# Recognition of a Vibrio Dabb family protein by a minibinder

The target was a Dabb family protein from Vibrio, or possibly one domain of it. Its site was a set of β-strands offering backbone hydrogen bonds and hydrophobic side chains, bordered by helices and loops. The starting 88-residue minibinder paired its second strand with these strands and laid its helix alongside. All structures and changes in binding described here were calculated, not measured.

Target sequence: MKFKASAEPSEIEKLKGLFASMPDKVDGVLSVEWGENDSPEGKNQGYSHSVLMTFSDEKGRQNYLPHSEHEVLKKVFRPLLEDIVVFDYTI

Starting binder: GLVMRTVRIRPRPRGESVRLILAGDYSADPDDYVDVEVDVEPEDGDVVLVIRVRSSNPERARAEARSLKDLIANLFRRQGIEVFAELQ

Predicted starting complex, target first:
Amino acid sequence: MKFKASAEPSEIEKLKGLFASMPDKVDGVLSVEWGENDSPEGKNQGYSHSVLMTFSDEKGRQNYLPHSEHEVLKKVFRPLLEDIVVFDYTI
Amino acid sequence: GLVMRTVRIRPRPRGESVRLILAGDYSADPDDYVDVEVDVEPEDGDVVLVIRVRSSNPERARAEARSLKDLIANLFRRQGIEVFAELQ
């Protein structure tokens, strides 16, 4: 995820809190981990943020996709983001 | 044309379903364009995440690919998932 230059720090913290709350709000969501680019070279263009969500199984992920709490999350993060790529799989 | 760099990420299997979210950059600068595709390939019973980074700028493609490799591998490790990651 890359935030728009206009995104305020408080809005980003609210989004982080919403992501972190998903395991407690949605059955099947086990954990959420938020990562940021930590380049010592300074300049990061493109994909500067990432979120890894883990689910108990495929049913848990399928339950999350249409869940009302996921819709709330999307309403918060869509105006803050430049673009996203989402990929789902099983490890 | 476009230069492509490939990142391969191999998490140790745990039977979990995951969602990976990457935020893109739709910069208006055509000289700084980056395209990222994500796919999976089976290898020896493992699932390998294959990330293909394309850009007209070779240094941009290399830098973004290295950045994604490190970022994503660290996410797996922070969740306690062993992972091997390489930039090809």

Each variant was made from, and compared with, the baseline, the best design up to that point. All changes were in the binder.

## The second strand and the helix

A23M/Y26G/S67G was predicted to strengthen binding and became the baseline. On the second strand, the side chain of Ala23 had reached only target Met1, whereas methionine also lay against Trp34, His49, Ser50 and Val51. Loop residue 26 remained peripheral, and helix residue 67 lost its hydrogen bond to target Asn37. Better filling around position 23 was a plausible cause, though not an isolated one.

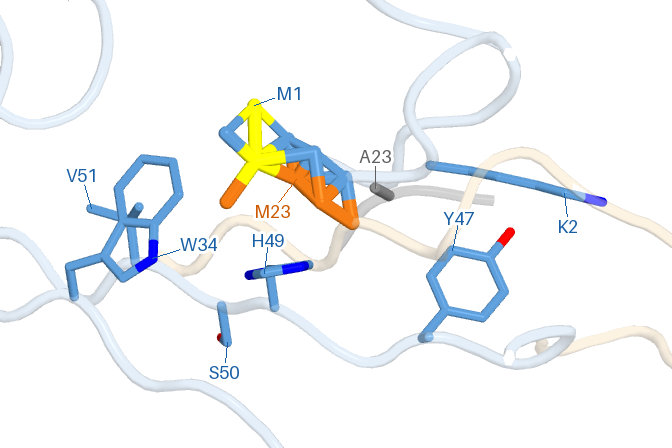
A23M beside target Met1, Trp34, His49 and Val51, with the old side chain gray, the new one orange and target residues blue. Here and below, any dashes link polar atoms that lie close in one sampled model; the description keeps to bonds found in a majority of the models.

V18W/I21F/M23N was strongly disfavored by the calculation. No reliable complex emerged, so the new contacts were unknown. All three original strand residues had made hydrophobic contacts, Ile21 with target Phe19, Val51 and Val86 among others. Bulky rings or a polar amide may have fitted these spaces poorly.

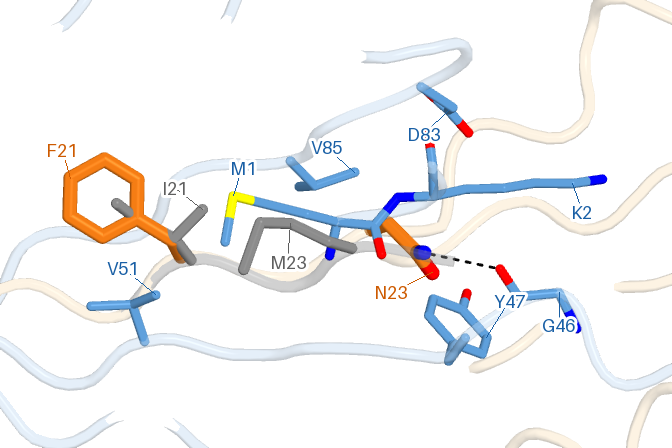
M23N and I21F near target Met1, Tyr47, Val51 and Val85.

M23L/F76L was predicted to weaken binding, again without a dependable binding mode. It replaced the flexible methionine with a branched chain and removed the helix's aromatic contact with target Leu52. Retaining hydrophobic character alone appeared insufficient.

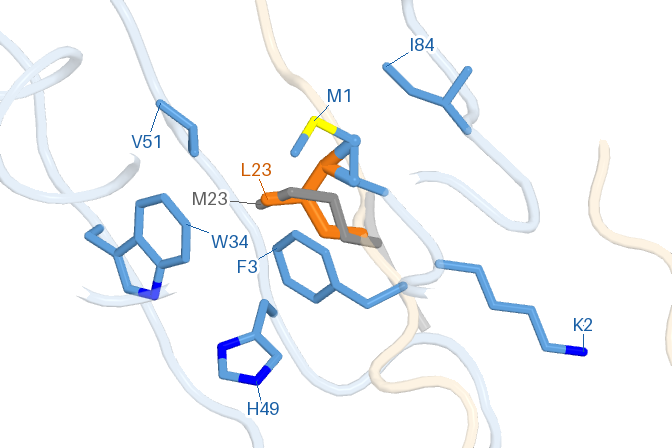
M23L near target Met1, Trp34, His49 and Val51.

With P13V/G26L/Q79N, the modelled interface deteriorated. In the loops, Val13 gained contact with target Ile91, and Leu26 with Gly46 and Tyr47. On the helix, the shorter Asn79 kept the hydrogen bond to target Ser31 but lost the bond to Glu33 and contact with Thr54, perhaps outweighing those gains.

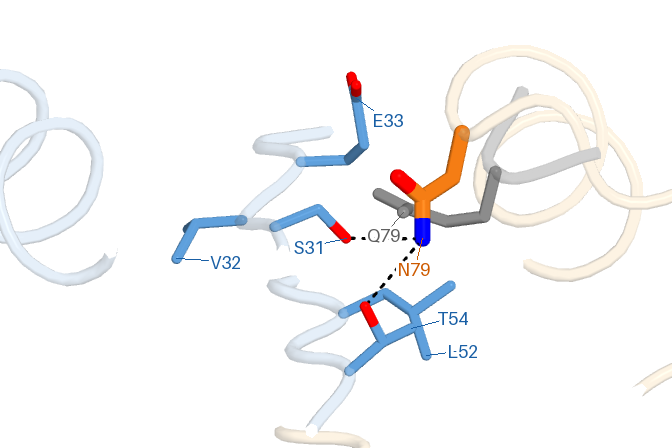
Q79N beside target Ser31, Glu33 and Thr54.

## The loop after the second strand

G24R/D39A was predicted to be beneficial and was carried forward. Gly24 had made backbone hydrogen bonds to the target's N-terminus. Arginine instead lay along target Gly46 and Tyr47 and formed a salt bridge with Asp83. Third-strand residue 39 had scarcely met the target, making the new charge pair the likelier contributor.

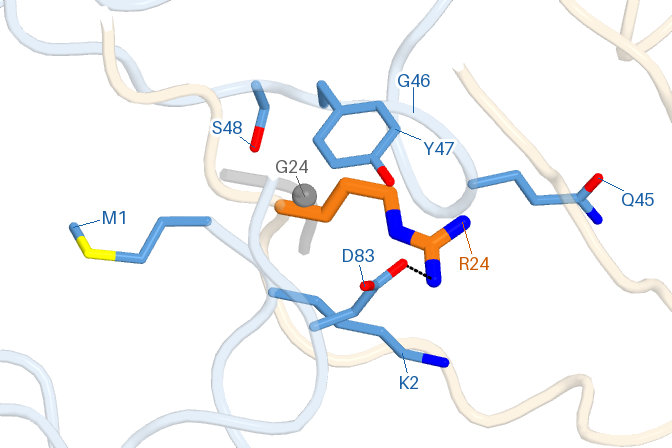
G24R beside target Gly46, Tyr47 and Asp83.

L22F/A28L was predicted to weaken binding greatly. Phe22 kept the strand's backbone bond to target Val85, but its side chain left Val85 for Ser50 while staying against Tyr47. Loop residue Leu28 only grazed the target. The ring may have fitted badly, although these modest shifts did not explain so large an effect.

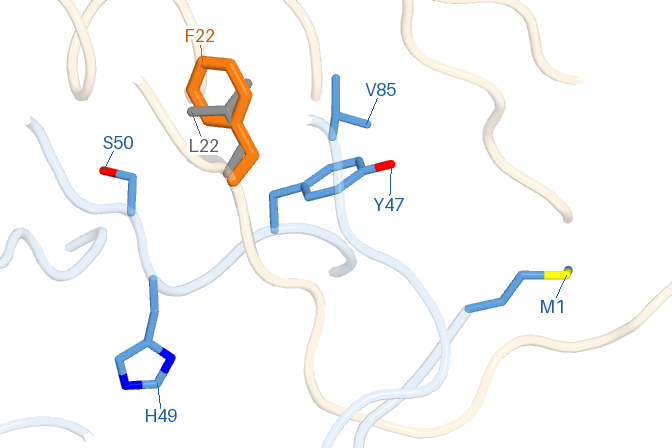
L22F among target Tyr47, Ser50 and Val85.

The calculation disfavored R24E/V38W. Glu24 restored backbone bonds to the target's N-terminus but replaced the salt bridge with a negative charge near Asp83. On the third strand, Trp38 added target Tyr47 to its Phe87 contact. Repulsion may have outweighed the extra packing.

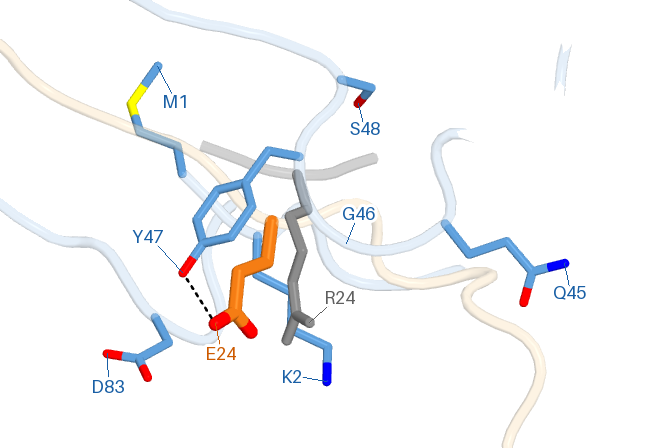
R24E near target Met1, Lys2, Tyr47 and Asp83.

R24Q/A63H was predicted to be deleterious. Gln24 touched only target Gly46, giving up Tyr47 and Asp83, while His63 on the helix lost alanine's contact with target Glu41. Either loss could have mattered.

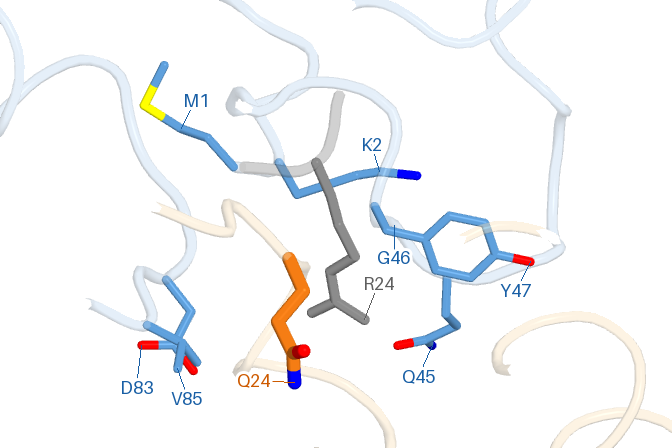
R24Q near target Gly46, Tyr47 and Asp83.

## Hydrophobic contacts along the sheet

Predicted binding weakened with M23I/L71F. The β-branched Ile23 gained target Leu81 but no longer reached Trp34, Ser50 or Val51. Phe71 kept leucine's contacts between the helix and target Gly35, Glu36, Asn37 and Ser50, and added His49. Lost reach at 23 or excess bulk at 71 could have been responsible.

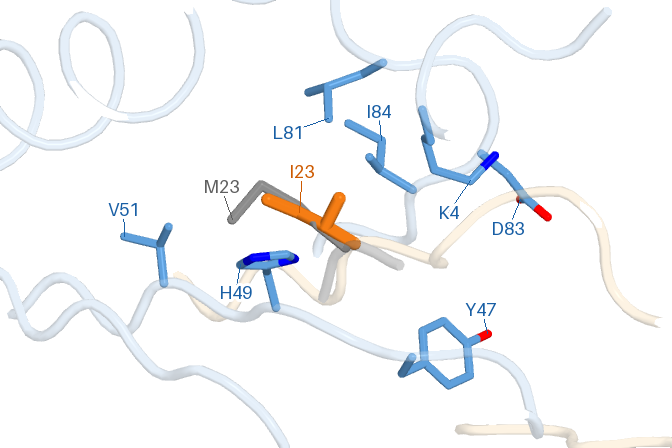
M23I among target His49, Val51, Leu81 and Ile84.

V18I/V40A improved the modelled interface and became the baseline. Ile18 retained valine's contacts with target Leu52 and Tyr89 and extended to Ile91. On the third strand, the smaller Ala40 still met target Phe87 and Tyr89. The pair may have distributed hydrophobic volume better over this patch.

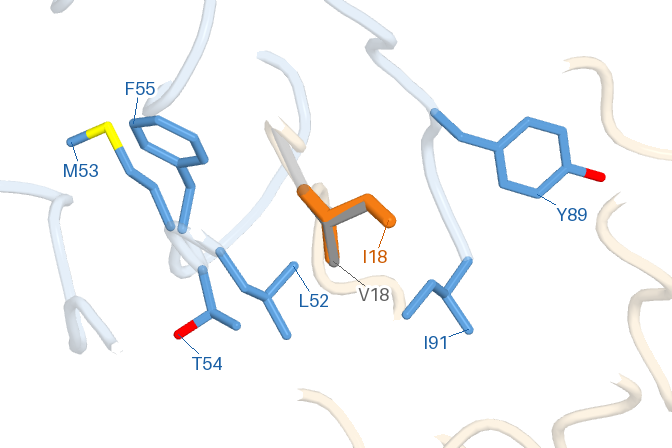
V18I beside target Leu52, Tyr89 and Ile91.

E16D/I18K/V47M was disfavored by the calculation. Asp16 exchanged target Leu30 for Thr54, and Met47 on the fourth strand loosened the contact with target Tyr89. Lys18 kept isoleucine's neighbors and hydrogen-bonded to target Thr54, but placing a charge in this hydrophobic patch probably carried a desolvation cost.

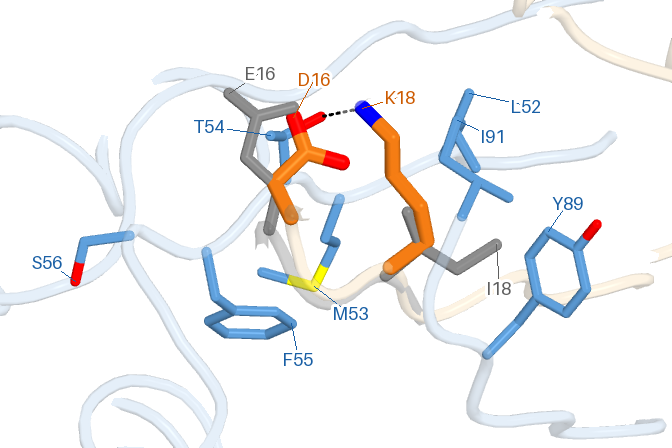
I18K and E16D near target Leu52, Thr54, Tyr89 and Ile91.

P11L/L71T was predicted to strengthen binding and was retained. Leu11 on the first strand met target Ile91 as proline had, while binder Arg14 and Gly15 gained backbone bonds to that residue. Thr71 kept target Gly35 but released Glu36 and Ser50. Removing proline may have let the loop settle, or the smaller threonine may have eased crowding.

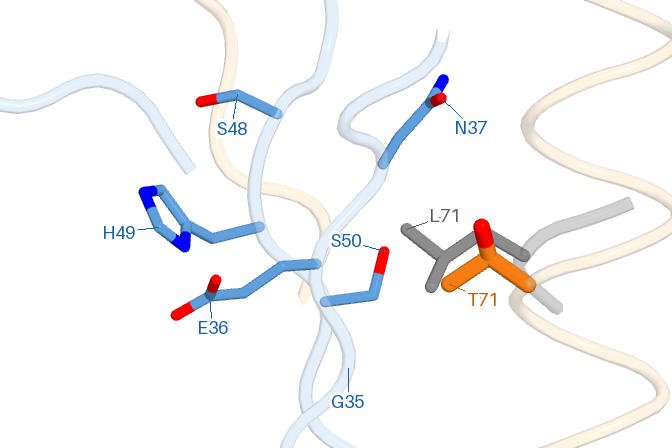
L71T near target Gly35, Glu36 and Ser50.

## Polar side chains and their neighbors

R24Q/Q79M was predicted to be neutral, and the baseline stood. Gln24 lost the salt bridge to target Asp83 but touched Gly46 and Tyr47. Met79 traded hydrogen bonds for packing across target Ser31, Val32, Glu33, Leu52 and Thr54. Either the effects offset each other or the salt bridge was dispensable here.

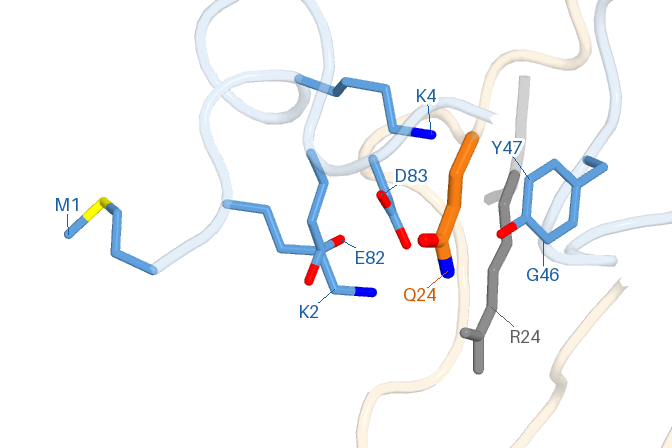
R24Q beside target Gly46, Tyr47 and Asp83.

E16Q/R60K left predicted binding essentially unchanged and was not adopted. Gln16 lost contact with target Thr54 but kept its backbone bond to Ile91. Lys60 on the helix relinquished arginine's contacts with target Asn44 and Gln45. Neither original side chain seemed essential.

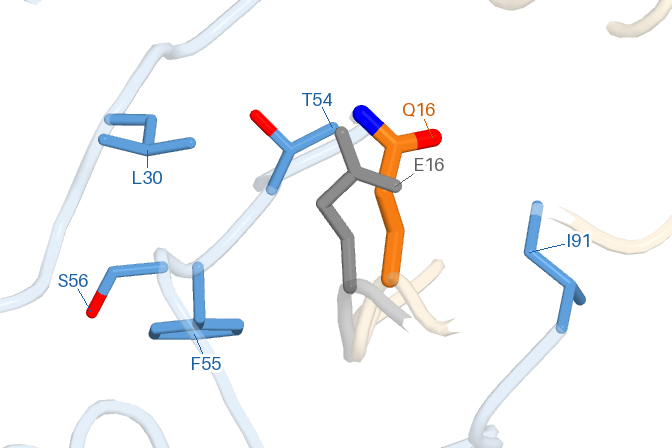
E16Q near target Thr54 and Ile91.

The modelled interface deteriorated with I18V/R24G. Val18 gained target Thr54 but lost side-chain contact with Tyr89, and Gly24 only skimmed Tyr47 and Asp83. Reversing both earlier changes supported the value of at least one.

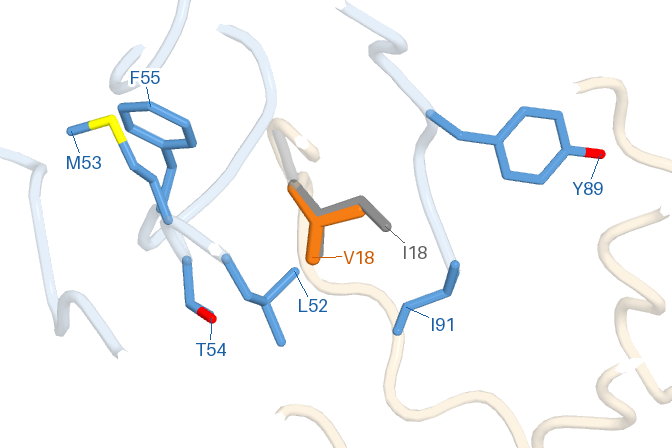
I18V among target Leu52, Thr54, Tyr89 and Ile91.

R14L/E16D/R19N was predicted to be highly deleterious. Residues 14 and 16 lost their backbone bonds to target Ile91, as did binder Gly15. On the second strand, Arg19 had spanned target Met53, Phe55 and Val86 and formed a salt bridge with Asp88. Asparagine kept only the Phe55 contact and a hydrogen bond to Asp88, besides its backbone pairing. Both the frayed strand end and the shortened side chain probably contributed.

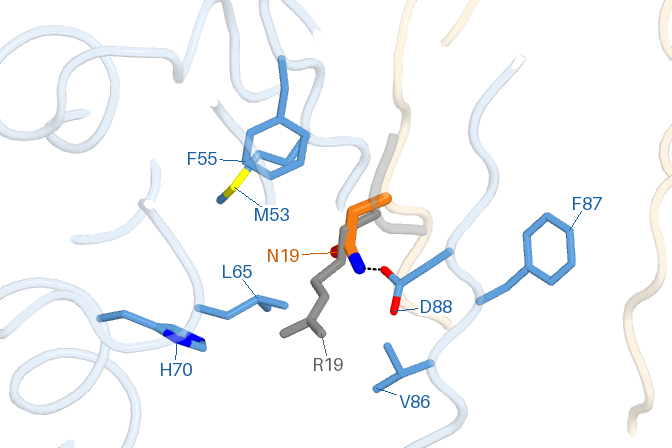
R19N near target Met53, Phe55, Val86 and Asp88.

L11F/R24L was predicted to weaken binding sharply. Phe11 still met target Ile91, but binder Arg14 lost its hold there. Leu24 abandoned target Tyr47 and Asp83, making only a backbone bond to Met1. Disturbance at both ends of the second strand may explain the severity.

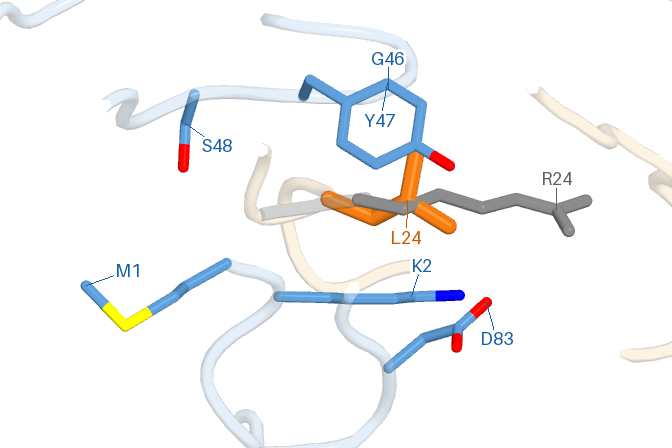
R24L near target Met1, Tyr47 and Asp83.

## The interface as a whole

The best design was the baseline reached with P11L/L71T, which also carried V18I/A23M/G24R/Y26G/D39A/V40A/S67G. It was predicted to bind far more strongly than the starting design, with a confidently modelled interface.

Final binder: GLVMRTVRIRLRPRGESIRLILMRDGSADPDDYVDVEVAAEPEDGDVVLVIRVRSSNPERARAEARGLKDTIANLFRRQGIEVFAELQ

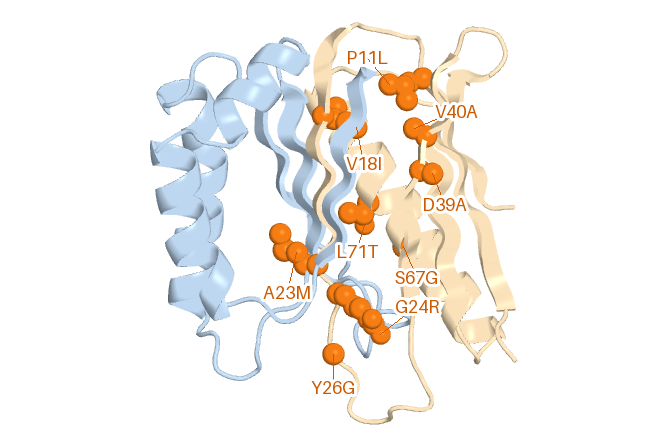
The final complex, with the target pale blue, the binder pale orange and side chains that differ from the start as orange spheres.

The predictions favored a binder strand paired with the target's backbone from Ile91 to the N-terminus, although no change was tested alone. Along that strand, they favored isoleucine at 18 against target Leu52, Tyr89 and Ile91, arginine at 19 reaching Asp88, aliphatic residues at 21 and 22, and a long, flexible methionine at 23 reaching Trp34 and His49. Arginine at 24 suited target Asp83, though glutamine was tolerated alongside Met79. Leucine at 11 was favored together with a small residue at 71, and a long side chain at 79, polar or not, suited the target surface around Glu33.

Disfavored variants carried aromatic rings at binder positions 11, 18, 21, 22, 38 or 71, a charge at 18, shorter or branched residues at 23, asparagine at 19 or 79, or glutamate, glycine or leucine at 24. Overall, the calculation favored intact strand pairing and side chains of matching shape over added bulk.